# Substitutions in a nanobody against a TonB C-terminal domain-containing protein

The target was a TonB C-terminal domain-containing protein from Myxococcota: MRARQCLCAAGLVLLAGCAHGSSSSAKASARQAVVEAKLPELQSCWSELPADQRTRAGSLLFAVDIRRNGAVDWVTLEVDELGVPALSACAVRRIKRWRFPEDRRQTIQFGVGFAP

The starting binder was a 126-residue nanobody: EVQLVESGGGLVQAGDSLRLSCTASGRTSGIQVAAWFRQAPGKEREFVSVIVLVLGSTDYADSVRGRFSISADSAKNTVYLQMNSLKPEDTAVYYCAVASFFLFDLTSSESGYSHWGQGTQVTVSS

Here is the predicted structure of the unmutated complex.
């Protein structure tokens, strides 16, 4: 990643952003920040399970469709290594209420691991 | 906590191969994604390769695609980077990084990773 210096011409001051391509990276970073801030909600889904359903480590992979206004439209559980319906149902309910920064409509995928 | 230790670096000639290893210890069961980055002298750290463990899917920087191969051995908590046809421009400190969650948009970005190794030096002479 390289910062670009803004340049001024003699007799004319032009202030230009130096972040070509970085607006796309900045928006992806903003989406990551939302997921990271909301991970405790998913951890709560895990910790509220009966102890006999929290005995193995495993991953869940979600596809999340995000509208232009940042609202989540639908959530798909693409991989479920744990097979605990209460966990996945709780996680999907939580993710459906998340809000992301406004951007183009898109689907993001993220994975999260749980361990005893 | 997770600790990562890279090994396998060294001094080699152009055209040679090396295999780097990154072994994780501590609370490793939640790791979802592992990646290699590298930093050449005077340059910013750059993405090299990633493996998404649950899918086994991999990706590579264009500069190494076709020459480098990432793999994982979950029984040993180890991720490998096989580096073939090495060039002087591959000279760098190589770092492994892992995370317990990931977004596909950020698997090539440093900000997608929470734990980093100390690095292993790879030097390729002409």
């Amino acid at each position: 990643m390289r910062a670009r210096q803004c340049l001024c011409a003699a007799g004319l001051v032009l202030l230009a952003g130096c972040a070509h391509g970085s607006s796309s990276s900045a928006k992806a970073s903003a989406r990551q920040a939302v997921v990271e801030a909301k991970l405790p909600e998913l951890q709560s889904c895990w910790s509220e399970l009966p102890a006999d359903q929290r005995t193995r480590a495993g991953s869940l992979l979600f596809a999340v469709d995000i509208r232009r206004n940042g609202a989540v439209d639908w959530v798909t559980l693409e991989v479920d290594e744990l097979g605990v319906p209460a966990l996945s149902a709780c996680a999907v309910r939580r993710i459906k209420r998340w809000r992301f920064p406004e951007d183009r409509r898109q689907t993001i995928q993220f994975g999260v691991g749980f361990a005893p | 906590e997770v600790q990562l230790v890279e090994s396998g670096g060294g001094l080699v000639q152009a055209g040679d191969s090396l295999r780097l290893s990154c072994t994780a210890s501590g609370r490793t069961s939640g790791i979802q994604v592992a990646a290699w980055f590298r930093q050449a002298p005077g340059k910013e750290r750059e993405f090299v390769s990633v493996i998404v463990l649950v899918l086994g899917s991999t990706d590579y920087a264009d500069s190494v695609r076709g020459r480098f191969s990432i793999s994982a051995d979950s029984a040993k908590n180890t991720v490998y980077l096989q580096m073939n046809s090495l060039k002087p421009e591959d000279t760098a400190v190589y770092y492994c990084a892992v995370a317990s969650f990931f977004l596909f948009d950020l698997t090539s970005s440093e900000s997608g990773y929470s734990h980093w190794g100390q690095g292993t030096q790879v030097t390729v002479s002409s």

The target site combined a helical face, running from Ala28 to Leu39, with strands bearing Ser59, Leu61, Val79 and Ile108 to Gly113. The binder's CDR3 loop lay along this last strand, with Ser100, Phe102 and Phe104 forming backbone hydrogen bonds to target Gly113, Gly111 and Gln109. Binder Phe101, Leu103 and Leu106 faced the helix, while CDR1 and CDR2 rested on the strands.

Numbering is sequential along each chain and follows no antibody scheme. All structures and outcomes here were computed, not measured in a laboratory. Each candidate was compared with the reference, the best design up to that point.

## 1. Positions 102 and 106

Tryptophan in place of binder Phe102, with aspartate in place of Leu106, was predicted to reduce affinity. Phe102 had rested on target Leu61 and Gly111, and Leu106 on target Ala28 and Gln32. The candidate could not be placed reliably, so extra bulk over the strand and a charge against the helix were only possible causes.

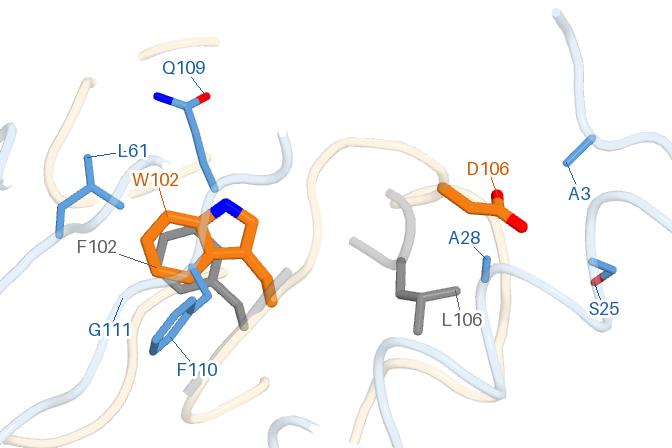
Trp102 and Asp106 near target Ala28, Leu61 and Gly111, with old side chains gray, new ones orange and target residues blue. Here and below, any dashes link polar atoms that lie close in one sampled model; the text goes by what most predictions agree on, which may be fewer bonds.

## 2. Positions 106 and 111

With methionine in place of binder Leu106 and phenylalanine in place of Ser111, the complex was expected to form less readily. Both original residues had met target Gln32, the serine through a hydrogen bond involving the backbone. A large ring may have fitted this polar spot poorly, but the modelled complex was too uncertain to tell.

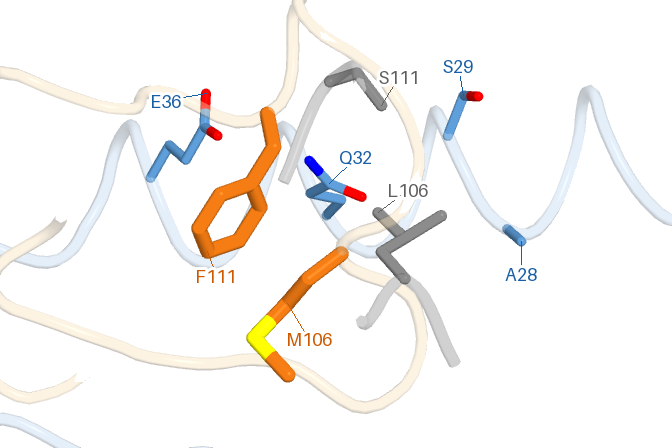
Met106 and Phe111 with target Ala28, Ser29, Gln32 and Glu36.

## 3. Positions 100 and 101

With aspartate in place of Ser100 and tryptophan in place of Phe101, the binder's predicted hold on the target was far stronger. Asp100 preserved the backbone bond to target Gly113. Trp101 still touched target Gln32, Val35, Glu36 and Leu39, and now reached Val112, suggesting that its larger ring bridged helix and strand.

Elsewhere, binder Gln32 settled against target Ser59 and binder Ser111 added a hydrogen bond to target Gln32, although Leu103 lost target Arg31 and Val35. Neither substitution was tested alone, and both entered the new reference.

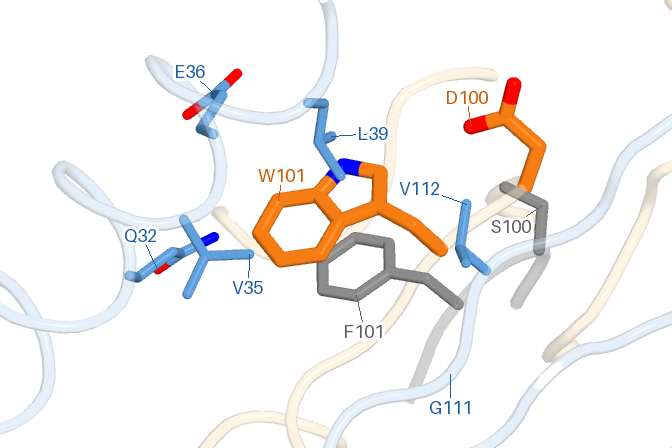
Trp101 and Asp100 with target Gln32, Val35, Glu36, Leu39 and Val112.

## 4. Positions 101 and 104

The binder with phenylalanine in place of Trp101 and tryptophan in place of Phe104 was a far weaker predicted hit than the reference. Trp101 had spanned helix and strand, while Phe104 had lain against target Leu61 and Gln109. No dependable arrangement emerged. Shorter reach at 101, crowding at 104 or both could have been responsible.

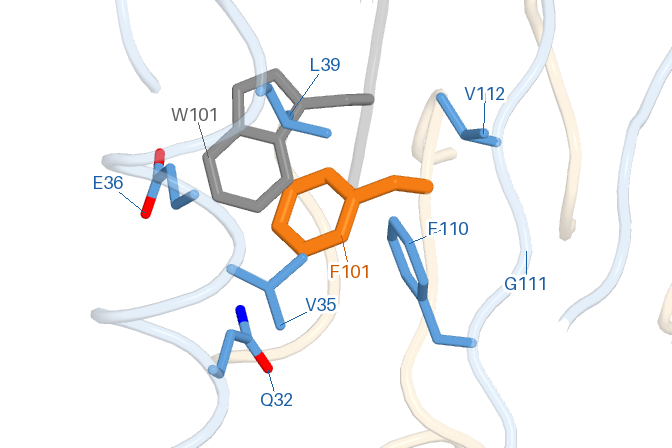
Phenylalanine in place of Trp101, with target Val35, Leu39 and Val112.

## 5. Positions 29 and 54

The candidate with asparagine in place of binder Ser29 and leucine in place of Val54 looked, in the model, like a far worse binder. Asn29 leaned on target Ala57, which serine had only grazed. Leu54 retained target Ser59 and Glu81 and added Val79. These gains in contact did not explain the result.

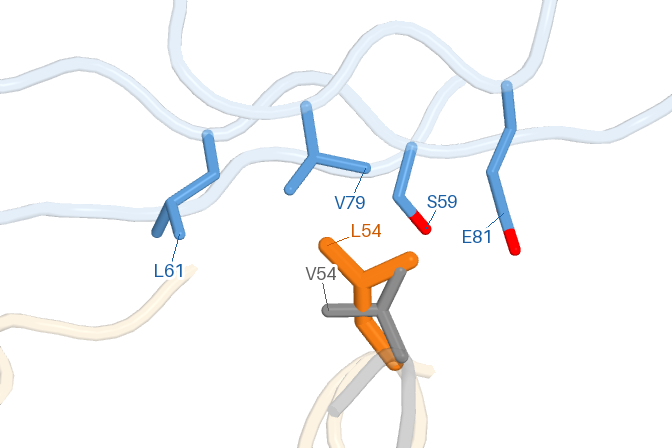
Leucine in place of Val54, with target Ser59, Leu61, Val79 and Glu81.

## 6. Positions 102 and 103

With methionine in place of binder Phe102 and isoleucine in place of Leu103, computed affinity was far lower. Met102 only skimmed the surface, losing target Leu61 and the backbone bond to Gly111. Ile103 left target Phe110 for Arg31, Val35 and Ile108 while staying against Gln32. The whole binder shifted, and its Gln32 and Val54 lost their packing against target Ser59. The flat ring at 102 may have helped keep the loop aligned, though branching at 103 could also have disturbed it.

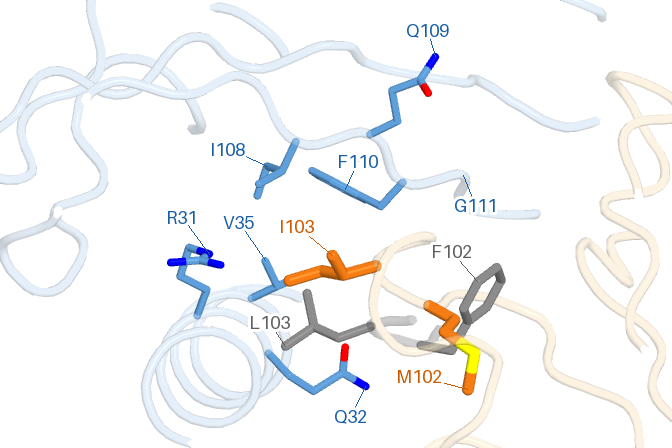
Ile103 and Met102 with target Arg31, Gln32, Val35, Phe110 and Gly111.

## 7. Positions 102 and 105

Isoleucine in place of binder Phe102, with leucine in place of Asp105, was predicted to reduce affinity sharply. The pair removed both the ring over target Gly111 and the negative charge that had formed a salt bridge with target Arg31. Either loss might have mattered, and the new contacts could not be assigned with confidence.

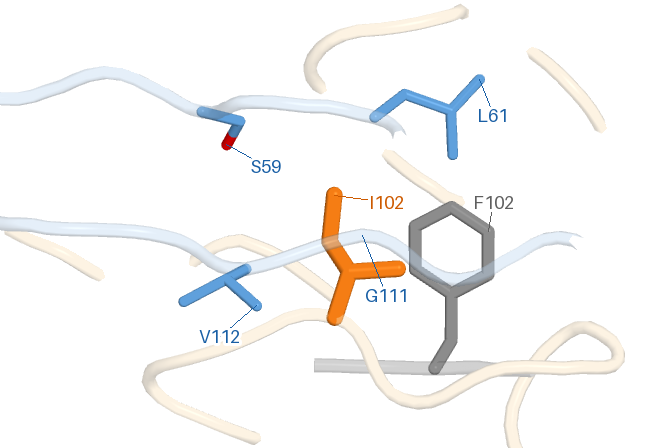
Isoleucine in place of Phe102, with target Ser59, Leu61, Gly111 and Val112.

## 8. Positions 100 and 103

With serine in place of binder Asp100 and valine in place of Leu103, the complex was expected to form less readily. Ser100 kept the backbone bond to target Gly113. Val103 touched target Gln32 and Val35 but no longer Phe110, so it may have been too short to link helix and strand. Binder Ser111 also lost its backbone hydrogen bond with target Gln32.

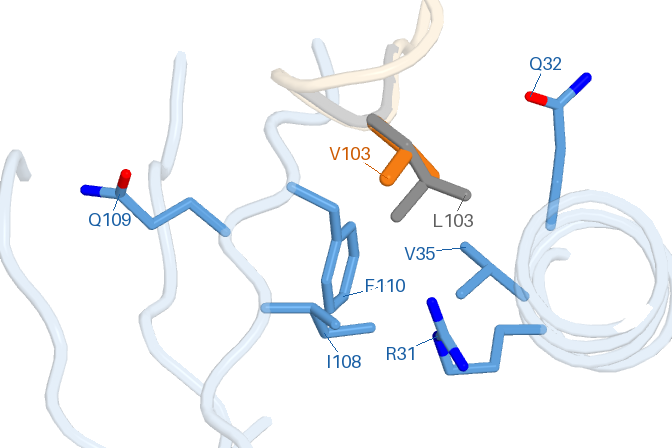
Valine in place of Leu103, with target Gln32, Val35 and Phe110.

## 9. Positions 54 and 102

With proline in place of Val54 and tryptophan in place of Phe102, the binder's modelled hold was far weaker. Pro54 kept target Ser59 but lost Glu81. Trp102 preserved the old ring's contacts and added target Phe110, while binder Leu103 moved from that residue to target Ile108. The bigger ring may have displaced its neighbour, or proline may have strained CDR2, but these modest changes did not clearly account for so large a drop.

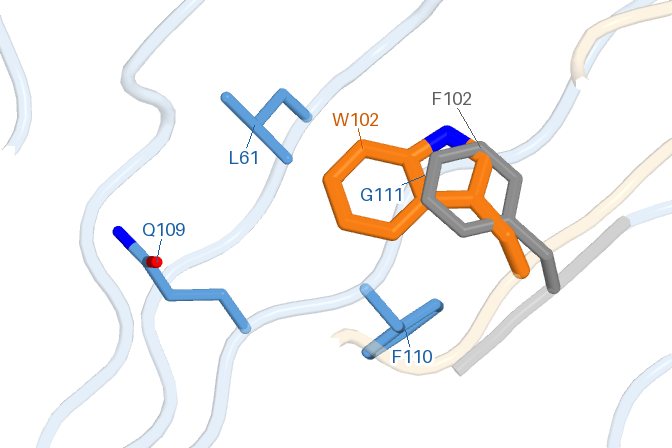
Tryptophan in place of Phe102, with target Leu61, Phe110 and Gly111.

## 10. Positions 29 and 103

The binder with tyrosine in place of Ser29 and glutamate in place of Leu103 was a far weaker predicted hit. Ser29 had sat at the rim, near target Ala57 and Ala115, whereas Leu103 had nestled against target Gln32 and Phe110. Burying a charge in largely nonpolar surroundings is costly, which offered a plausible explanation, though there was no trustworthy complex to confirm it.

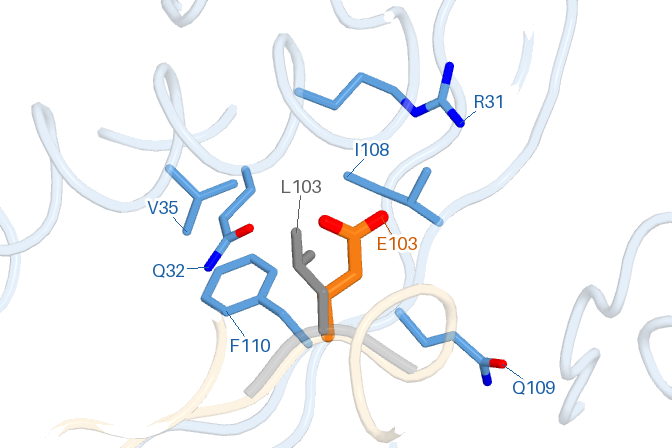
Glutamate in place of Leu103, laid onto the reference pose, with target Gln32, Val35 and Phe110.

## 11. Positions 29 and 102

The candidate with tyrosine in place of binder Ser29 and threonine in place of Phe102 looked like a worse binder in the prediction. Tyr29 rested on target Ala115. Thr102 hydrogen-bonded to target Gln32 but gave up Leu61 and Gly111, including the backbone pairing. The binder shifted, as in candidate 6, again suggesting that Phe102 helped seat the loop on the strand.

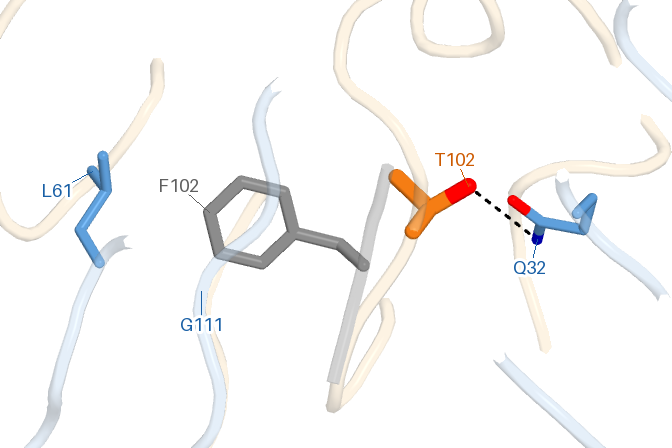
Threonine in place of Phe102, with target Gln32, Leu61 and Gly111.

## 12. Positions 59 and 105

With serine in place of binder Asp59 and valine in place of Asp105, computed affinity was far lower. Asp59 had made no consistent target contact, while Asp105 had paired with target Arg31. As in candidate 7, a nonpolar residue at 105 came with an uncertain binding arrangement. This pointed to the salt bridge, although an indirect role for Asp59 remained possible.

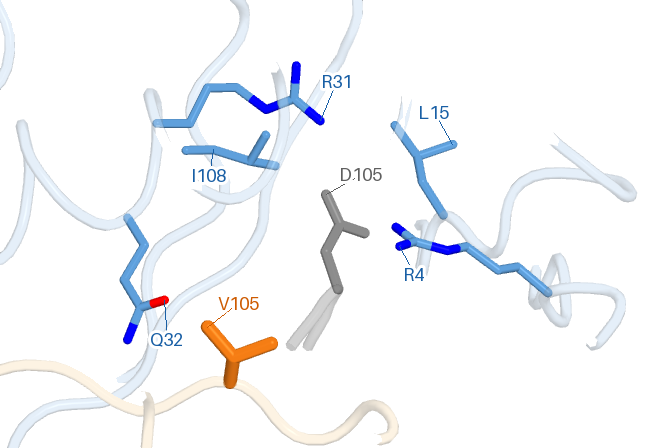
Valine in place of Asp105, laid onto the reference pose, with target Arg31, Gln32 and Ile108.

## 13. Positions 104 and 106

Tyrosine in place of binder Phe104, with methionine in place of Leu106, was predicted to enhance affinity. Tyr104 lost target Leu61 but kept its packing and backbone bond with Gln109. Met106 retained target Ala28 and Gln32 and reached Ser29, perhaps because its long, flexible chain could follow the helix. Binder Leu103 exchanged target Phe110 for Arg31 and Ile108.

Both substitutions were carried into the reference. Met106 had also appeared in candidate 2, showing how differently a substitution could fare with another partner and background.

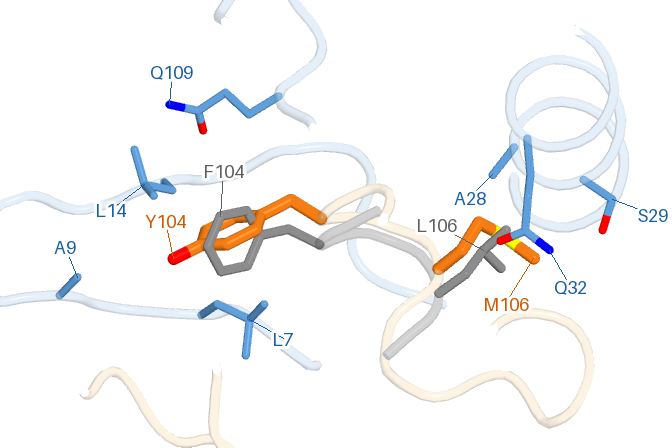
Tyr104 and Met106 with target Ala28, Ser29, Gln32 and Gln109.

## 14. Positions 100 and 108

With serine in place of binder Asp100 and threonine in place of Ser108, the complex was expected to form more readily. Position 100 kept its backbone bond to target Gly113, and position 108 had no lasting target contact before or after. The benefit may have been indirect, through loop shape: binder Trp101 gained target Phe110, and binder Leu103 regained target Val35 and Phe110. This candidate became the reference, suggesting that a charge at 100 had been dispensable.

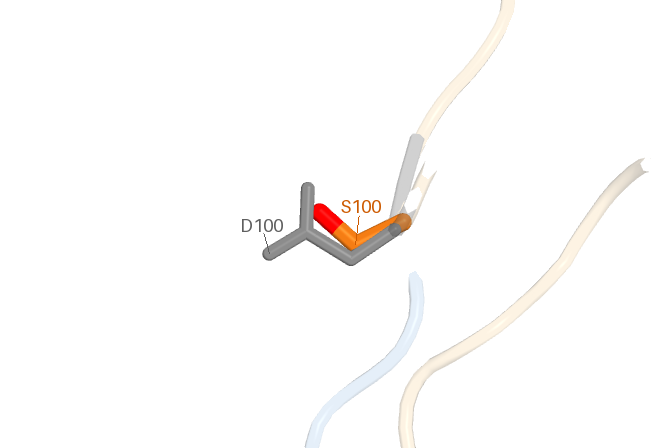
Serine in place of Asp100, with no target residue close enough to be drawn.

## 15. Positions 54 and 106

With arginine in place of Val54 and threonine in place of Met106, the binder's predicted hold was far weaker. Arg54 formed a salt bridge with target Glu81 but abandoned Ser59 and Val79. Thr106 hydrogen-bonded to target Gln32, as did binder Ser111, but fell short of target Ser29. Binder Trp101 and Leu103 lost target Phe110 and Val35, respectively. The new polar bonds apparently did not repay the lost packing.

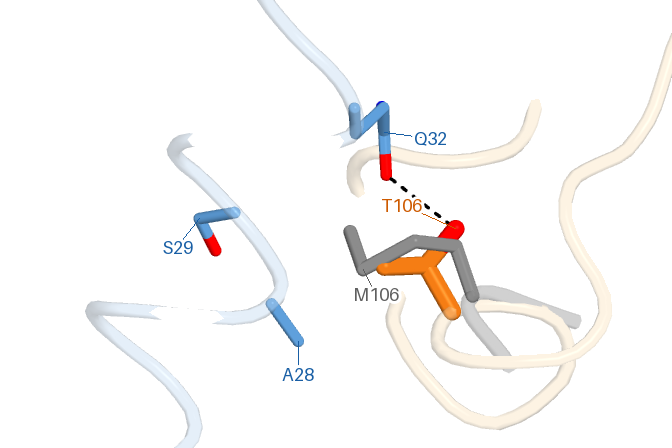
Threonine in place of Met106, with the reference binder laid onto the new pose beside target Ala28, Ser29 and Gln32.

## The resulting design

Candidate 14 was the best design overall: EVQLVESGGGLVQAGDSLRLSCTASGRTSGIQVAAWFRQAPGKEREFVSVIVLVLGSTDYADSVRGRFSISADSAKNTVYLQMNSLKPEDTAVYYCAVASWFLYDMTTSESGYSHWGQGTQVTVSS

It differed from the start by Trp101, Tyr104, Met106 and Thr108. It was predicted to bind far better than the starting nanobody, and its interface was modelled with confidence.

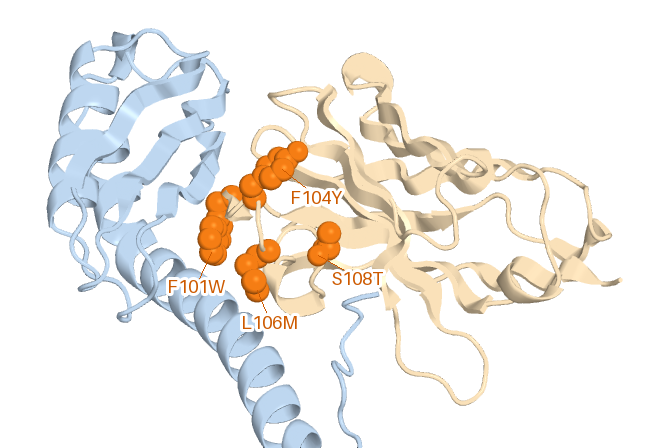
The final complex, with the target pale blue, the binder pale orange and side chains that differ from the start as orange spheres.

## What the target wanted from a binder

The predictions favored a CDR3 that paired its backbone with the target strand at binder positions 100, 102 and 104, while filling the space between strand and helix with nonpolar side chains. The preferred combination had a broad tryptophan at 101, phenylalanine at 102 and leucine at 103. Serine sufficed at 100, tyrosine suited 104, aspartate at 105 met target Arg31, and methionine at 106 followed the helix. On the flank, binder Gln32 hydrogen-bonded to target Ser59, while the aliphatic Val54 and Leu55 covered target Val79 and Leu61.

Because substitutions came in pairs, each positional preference remained an inference. With that limit, the predictions argued against replacing Phe102, shortening or charging Leu103, removing the acid at 105, or putting a larger residue or proline at 54. They did not reward new hydrogen bonds or salt bridges gained at the expense of central packing and backbone pairing.